The target is a bacterial serine/threonine protein kinase, possibly a single domain of it: MFSQTQTLNMAFPNQTIYNAGQAGQGTAPATVDFVALSPNEYNVTEAQGTATFPISGISKVRNNDGGTTFNGEVRAVTDGFKPSDGQQIKVSLVLRDKQGAIIYGEMAFVDWPDNGQSMPFSILVYDLPDYTSYESYAQIW

The starting binder is a nanobody: QVQLVESGGGLVQVGGSLRLSCVVSGSVSRLNFMGWYRQAPGKRREMVADINRHGGTLYAGSVKGRFTISRDNAKKTSYLQMNNVKPEDTGVYYCRLMTQSTYWGQGTQVTVSS

Predicted structure:
């Protein structure tokens, strides 16, 4: 038995966050439990303003070495939010099967864009599963 | 350009130890995640261990308790300490850096012999 904890450092009101990642290889577990842990109240601060992170230009390229590169661009659209020094955006690549289930995920971490610029990201993956669709989501990091 | 260079691979006897290193060179603003993957012949490349820039770690179930990942941010280096190695640990070990782009090393061969 093993467990993994991922911390969401910030969330905006009514935000839907997609979390897709990789776990270690081995015999598939008989069960998987997901538990949402409440933050410790004295470690929580109120965000000032909000931001959204539109993604555009999503494409993929099969590389000569057998890998697949997923490319795209992300920008930040703020409404009162001021990023801290070193603030980043997490981009998640999500692959789904024909039933719509998420079957693979990967990430990229983009520095906060200057003056609304679109910032490129590039996710290189080997040994992709059989998937029907792919999409990307972004969230504050 | 960004390059990842692995070192420390080679032959190791069952139950022995080996330490792999991965040095990142080139211009990169952040080392968000550094990880180690491995690939045996005819198998998919699988995650072995990953470490974020704050020291949080993730291990494959097959190596937990035997392998330890660490990083030195000043040296832009990650380490994989492999203890009590088993024949199934044989394969090519790749380091990976995740930033706004994914970077992979060329790989280093680890062979566990009886």

Residues are numbered sequentially along each chain, not by an antibody scheme. All structures and binding effects here are inferred by computation, not observed in experiments.

The site is a set of β-strands and their neighbouring loops. The binder's CDR3 pairs its backbone with target F109 and S122, and its R96 forms a salt bridge with target E106. CDR1 reaches target Q88, F109 and D111, CDR2 touches target Q4, and the framework lies against target L124, Y126 and D127. Each design is made from, and compared with, the best so far, called the incumbent.

The first design is T102->S. Binder T102, in CDR3, hydrogen-bonds to the backbone of target S122 and L124 and rests against L124. The design is a far poorer predicted binder, and it cannot be placed on the target reliably. Serine keeps the hydroxyl, so the missing methyl group may matter for nonpolar contact or strand shape.

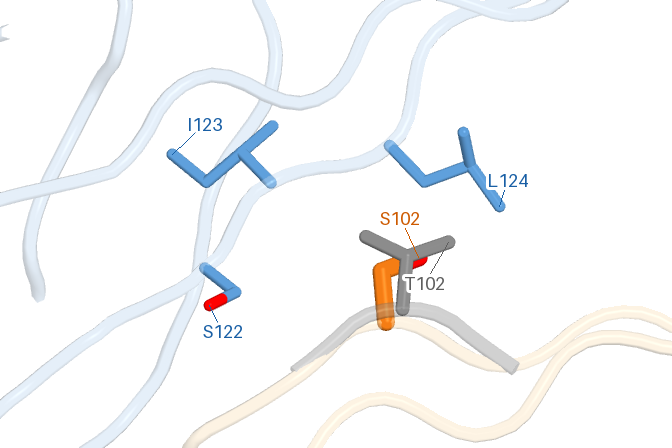
T102->S beside target S122, I123 and L124, with the old side chain gray, the new one orange and target residues blue. Dashes in these pictures mark polar contacts in a single prediction; the description keeps to bonds found in a majority of the models.

Next comes R30->Y/T99->S. Binder R30 hydrogen-bonds to target G86 and Q88 and forms a salt bridge with D111, while binder T99 pairs with the backbone of target F109. The pair is predicted to weaken binding greatly, and no dependable complex emerges. Tyrosine cannot replace the charge, but either mutation could be responsible.

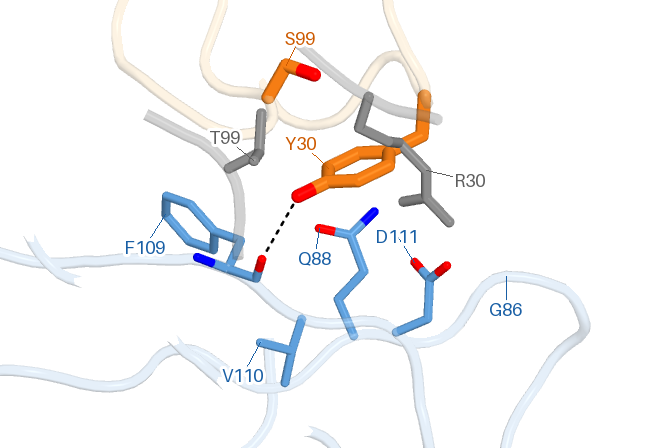
R30->Y/T99->S with target G86, Q88, F109 and D111.

N52->F/L58->I alters CDR2, where N52 has no lasting target contact and L58 leans on target Q4. This design is predicted to bind more tightly and becomes the incumbent. I58 still touches Q4 and F52 has no steady partner, so the contacts neither explain the gain nor assign it to one mutation.

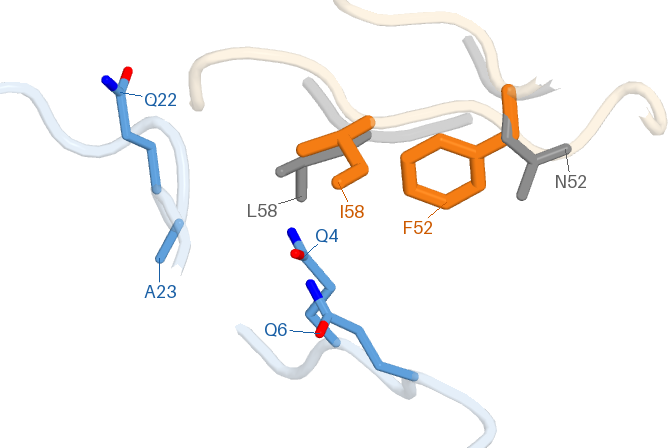
N52->F/L58->I with target Q4, Q6, Q22 and A23.

T99->A changes only the CDR3 residue that pairs with target F109. Predicted binding is much weaker, with no trustworthy bound arrangement. Although the contact runs through the backbone, β-branched threonine probably helps hold that backbone extended. Serine also lacks the branch, which fits the earlier double mutation.

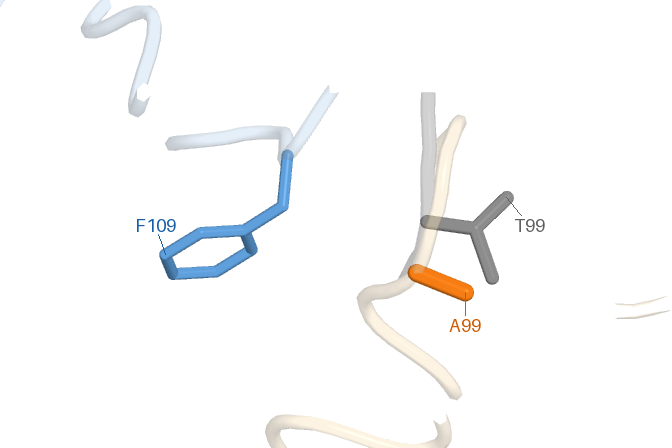
T99->A beside target F109.

M98->A shortens a CDR3 side chain lying on target M107 and F109. The result is a better predicted binder and the new incumbent. A98 only grazes those residues, but binder F52 now settles on both, and binder Y37 gains a hydrogen bond to target E106. Removing bulk may let the surrounding residues approach more closely.

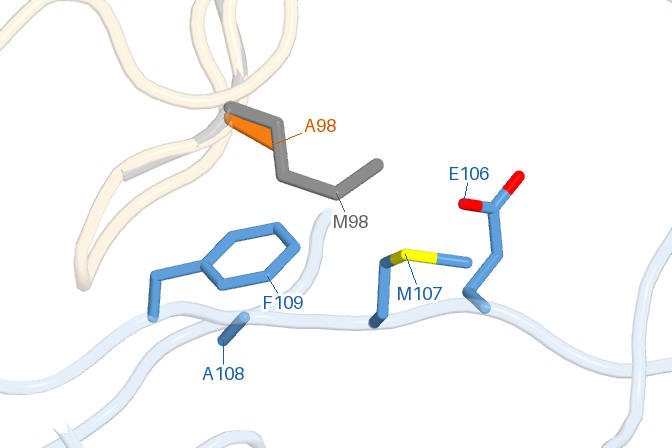
M98->A with target E106, M107, A108 and F109.

In CDR1, F33->L replaces a ring that in the incumbent contacts target M107 and F109. The mutation is predicted to strengthen binding and is kept. L33 touches the same pair, while binder R30 loses its hydrogen bond to target Q88. The contacts show no clear gain; perhaps leucine simply fits this nonpolar patch more comfortably.

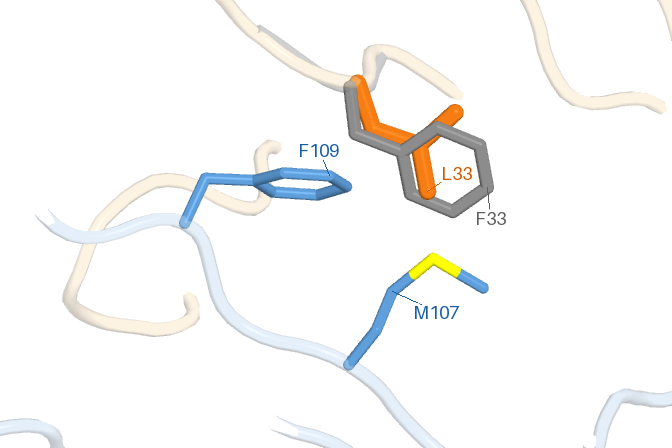
F33->L against target M107 and F109.

Y59->R changes a CDR2 residue whose backbone hydrogen-bonds to target Q4. Predicted binding is about the same, so the incumbent stays. R59 lacks that bond and merely brushes target F2 and A23, suggesting that the bond contributes little.

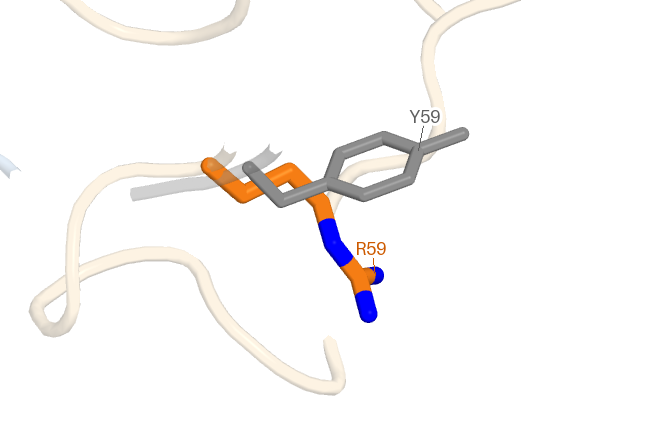
Y59->R, with no target residue near enough to draw.

I58->N puts a polar side chain where binder isoleucine rests on target Q4. The design is a comparable predicted binder and is not adopted. N58 skims target Q4 and T5, and hydrogen bonds from binder Y59 to target Q4 and binder K64 to target S3 disappear. This edge of the interface seems forgiving.

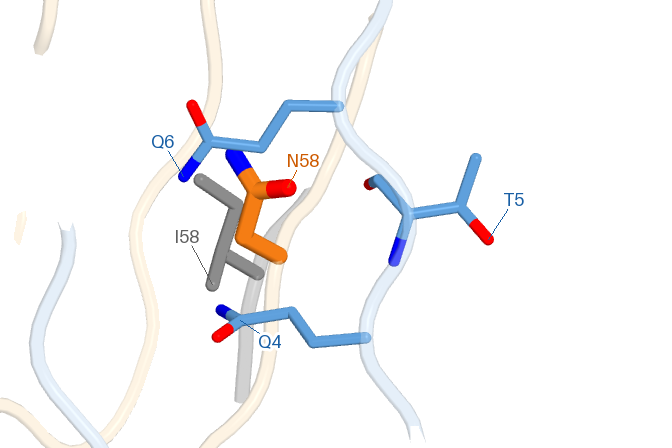
I58->N near target Q4, T5 and Q6.

L33->T replaces the binder leucine spanning target M107 and F109. This design is predicted to bind more weakly, so leucine stays. T33 reaches only F109, although binder R53 gains a hydrogen bond to target G86 and binder A98 now meets F109. A shorter, more polar side chain probably covers the patch less well.

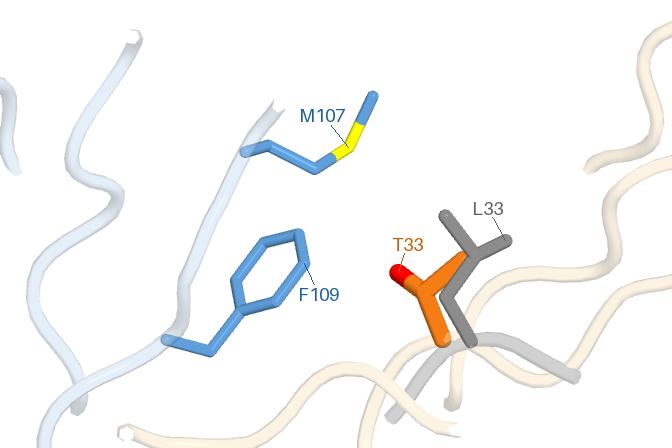
L33->T with target M107 and F109.

A98->W places the largest side chain where binder alanine scarcely reaches target M107 and F109. It gives a far poorer predicted binder. W98 contacts both and hydrogen-bonds to target E106, but the binder loses its R30 salt bridge to target D111 and its Y37 and Q39 hydrogen bonds to target E106 and D127. Bulk here probably displaces the rest of the interface, consistent with alanine outperforming methionine.

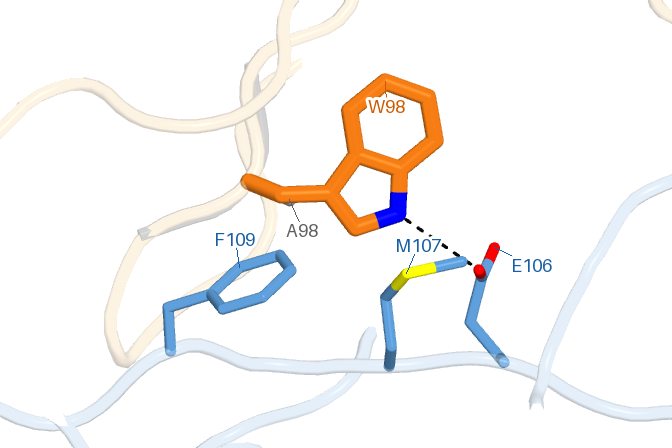
A98->W with target E106, M107 and F109.

Y59->W enlarges the binder residue whose backbone bonds to target Q4. Predicted binding hardly moves, and tyrosine is retained. W59 lightly touches target G24, binder R30 regains its bond to target Q88, and binder K64 loses its bond to target S3. Again, the side chain at 59 appears to matter little.

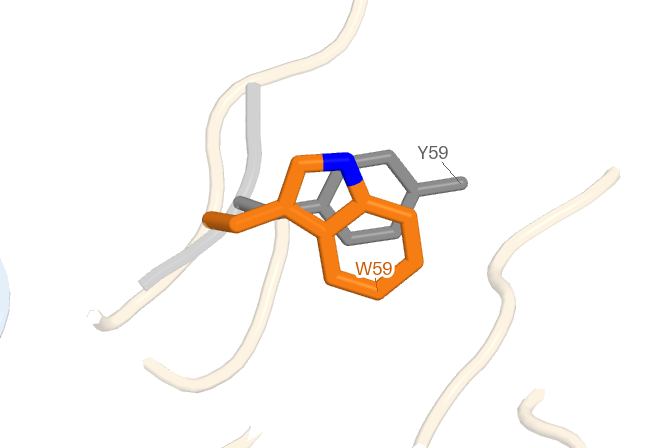
Y59->W, with no target residue within drawing range.

L33->P puts proline in place of the binder's contact with target M107 and F109. The mutation is predicted to weaken binding and is dropped. Like threonine, P33 touches only F109. Its shorter reach is a plausible cause, and its ring may also constrain the CDR1 backbone.

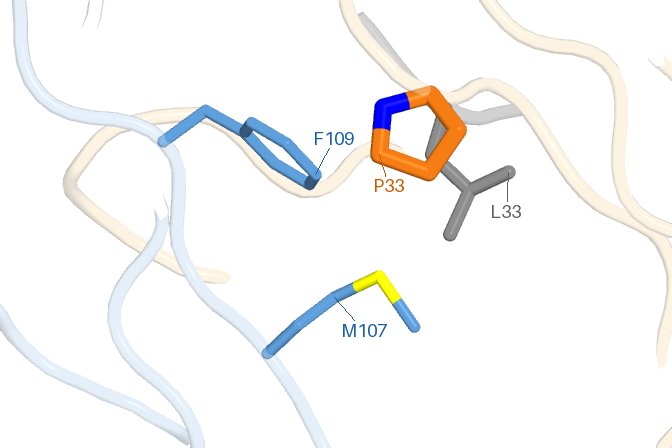
L33->P with target M107 and F109.

S101->N/T102->Y changes two CDR3 neighbours. S101 grazes target S122, while T102 bonds to the backbone of target S122 and L124 and lies against I123 and L124. The design is predicted to bind about as tightly as the incumbent, which stays. N101 remains marginal. Y102 keeps the S122 pairing and the nonpolar contacts, and trades the L124 hydrogen bond for bonds to target E106 and M107. Binder Q100 adds one to target P120. Tyrosine may supply the packing that serine could not, but extra contacts need not bring a net gain.

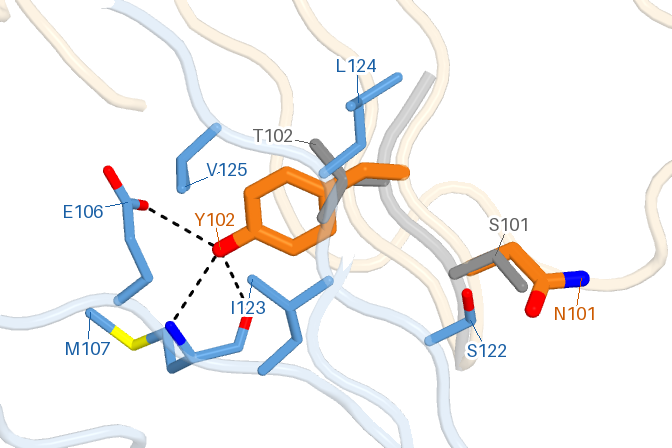
S101->N/T102->Y with target E106, M107, S122, I123 and L124.

Q100->F/T102->F replaces the same threonine along with binder Q100, which pairs with the backbone of target F109 and S122 and touches V110. Binding is predicted to be far weaker, and the complex cannot be modelled with confidence. Two rings may disrupt the strand pairing, or position 102 may need a hydroxyl; this design cannot separate the effects.

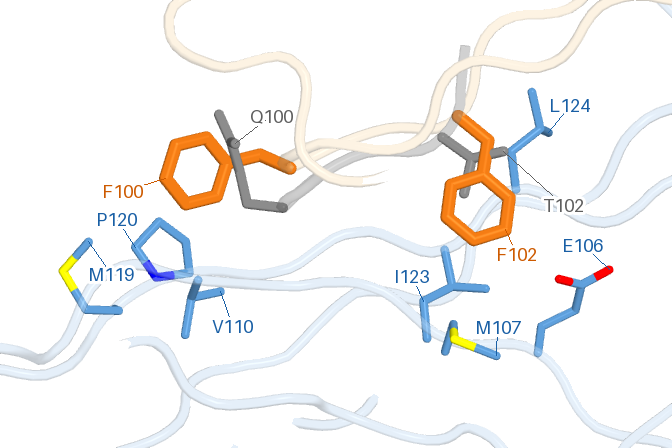
Q100->F/T102->F with target E106, M107, V110, P120, I123 and L124.

Q100->N trims one carbon from the binder side chain lying on target V110. Predicted binding is essentially unchanged, and glutamine stays. N100 leaves V110 but keeps both backbone pairings, which are probably what counts here. Binder R30 regains its bond to target Q88, while binder L33 loses target M107, so that contact alone may not explain the preference for leucine.

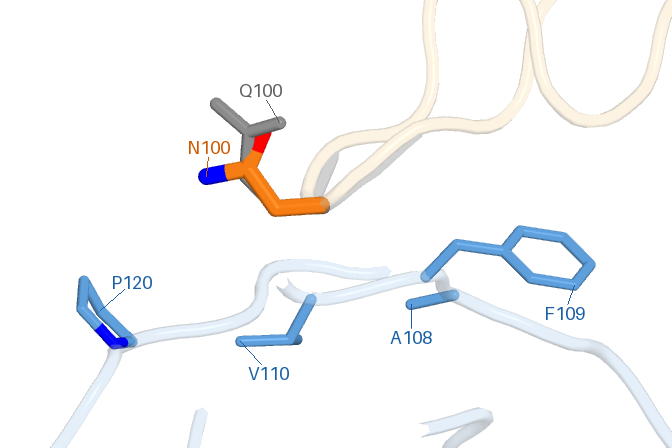
Q100->N with target A108, F109, V110 and P120.

Y59->M gives a flexible side chain to the binder position bonded to target Q4. The result is an equivalent predicted binder and is not carried forward. M59 keeps the backbone bond, and binder S62 gains one to target G24. The position seems to depend little on its side chain.

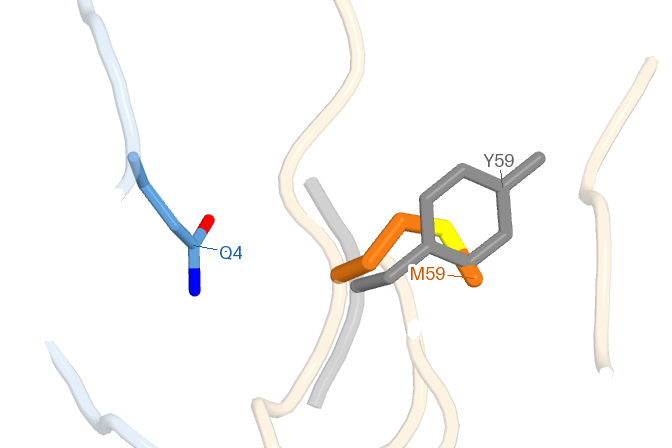
Y59->M beside target Q4.

F52->Y adds a hydroxyl to the binder ring now resting on target M107, F109 and W141. The predicted effect is neutral, so phenylalanine remains. Y52 keeps F109 and W141 but loses M107, while binder A98 gains contact with F109. Either ring apparently covers enough of this surface.

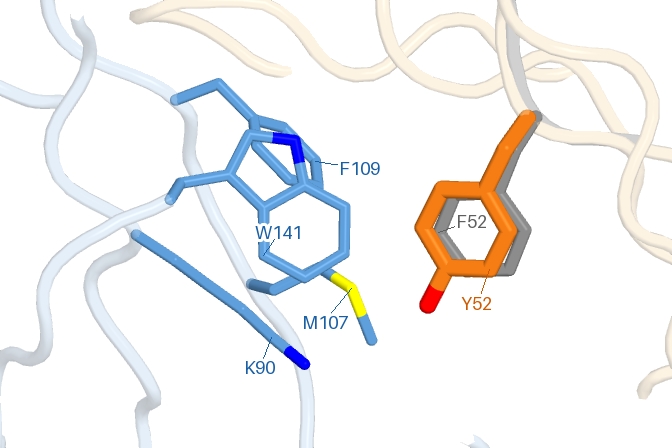
F52->Y with target K90, M107, F109 and W141.

The best design overall carries F33->L/N52->F/L58->I/M98->A. It is predicted to bind far more tightly than the start, with a confidently modelled interface.

Its sequence is: QVQLVESGGGLVQVGGSLRLSCVVSGSVSRLNLMGWYRQAPGKRREMVADIFRHGGTIYAGSVKGRFTISRDNAKKTSYLQMNNVKPEDTGVYYCRLATQSTYWGQGTQVTVSS

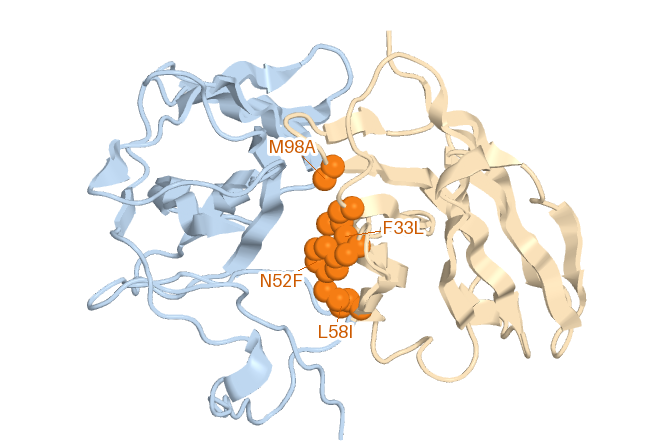
The final complex, with the target pale blue, the binder pale orange and the mutated side chains as orange spheres.

For this target, the predictions favor a CDR3 that pairs its backbone with target F109 and S122. That means threonine at binder position 99, glutamine or asparagine at 100, and threonine at 102, where tyrosine is tolerated alongside N101. Over the target's nonpolar M107 and F109 they favor leucine at binder position 33 and a small alanine at 98, with either phenylalanine or tyrosine at 52.

Around this core, the best design keeps salt bridges from binder R30 and R96 to target D111 and E106, and framework contacts from Y37, R44, R45 and W104, though none is tested alone. Binder positions 58 and 59 accept varied side chains. The predictions argue against bulk at 98, threonine or proline at 33, alanine at 99, serine at 102, and the pairs R30->Y/T99->S and Q100->F/T102->F.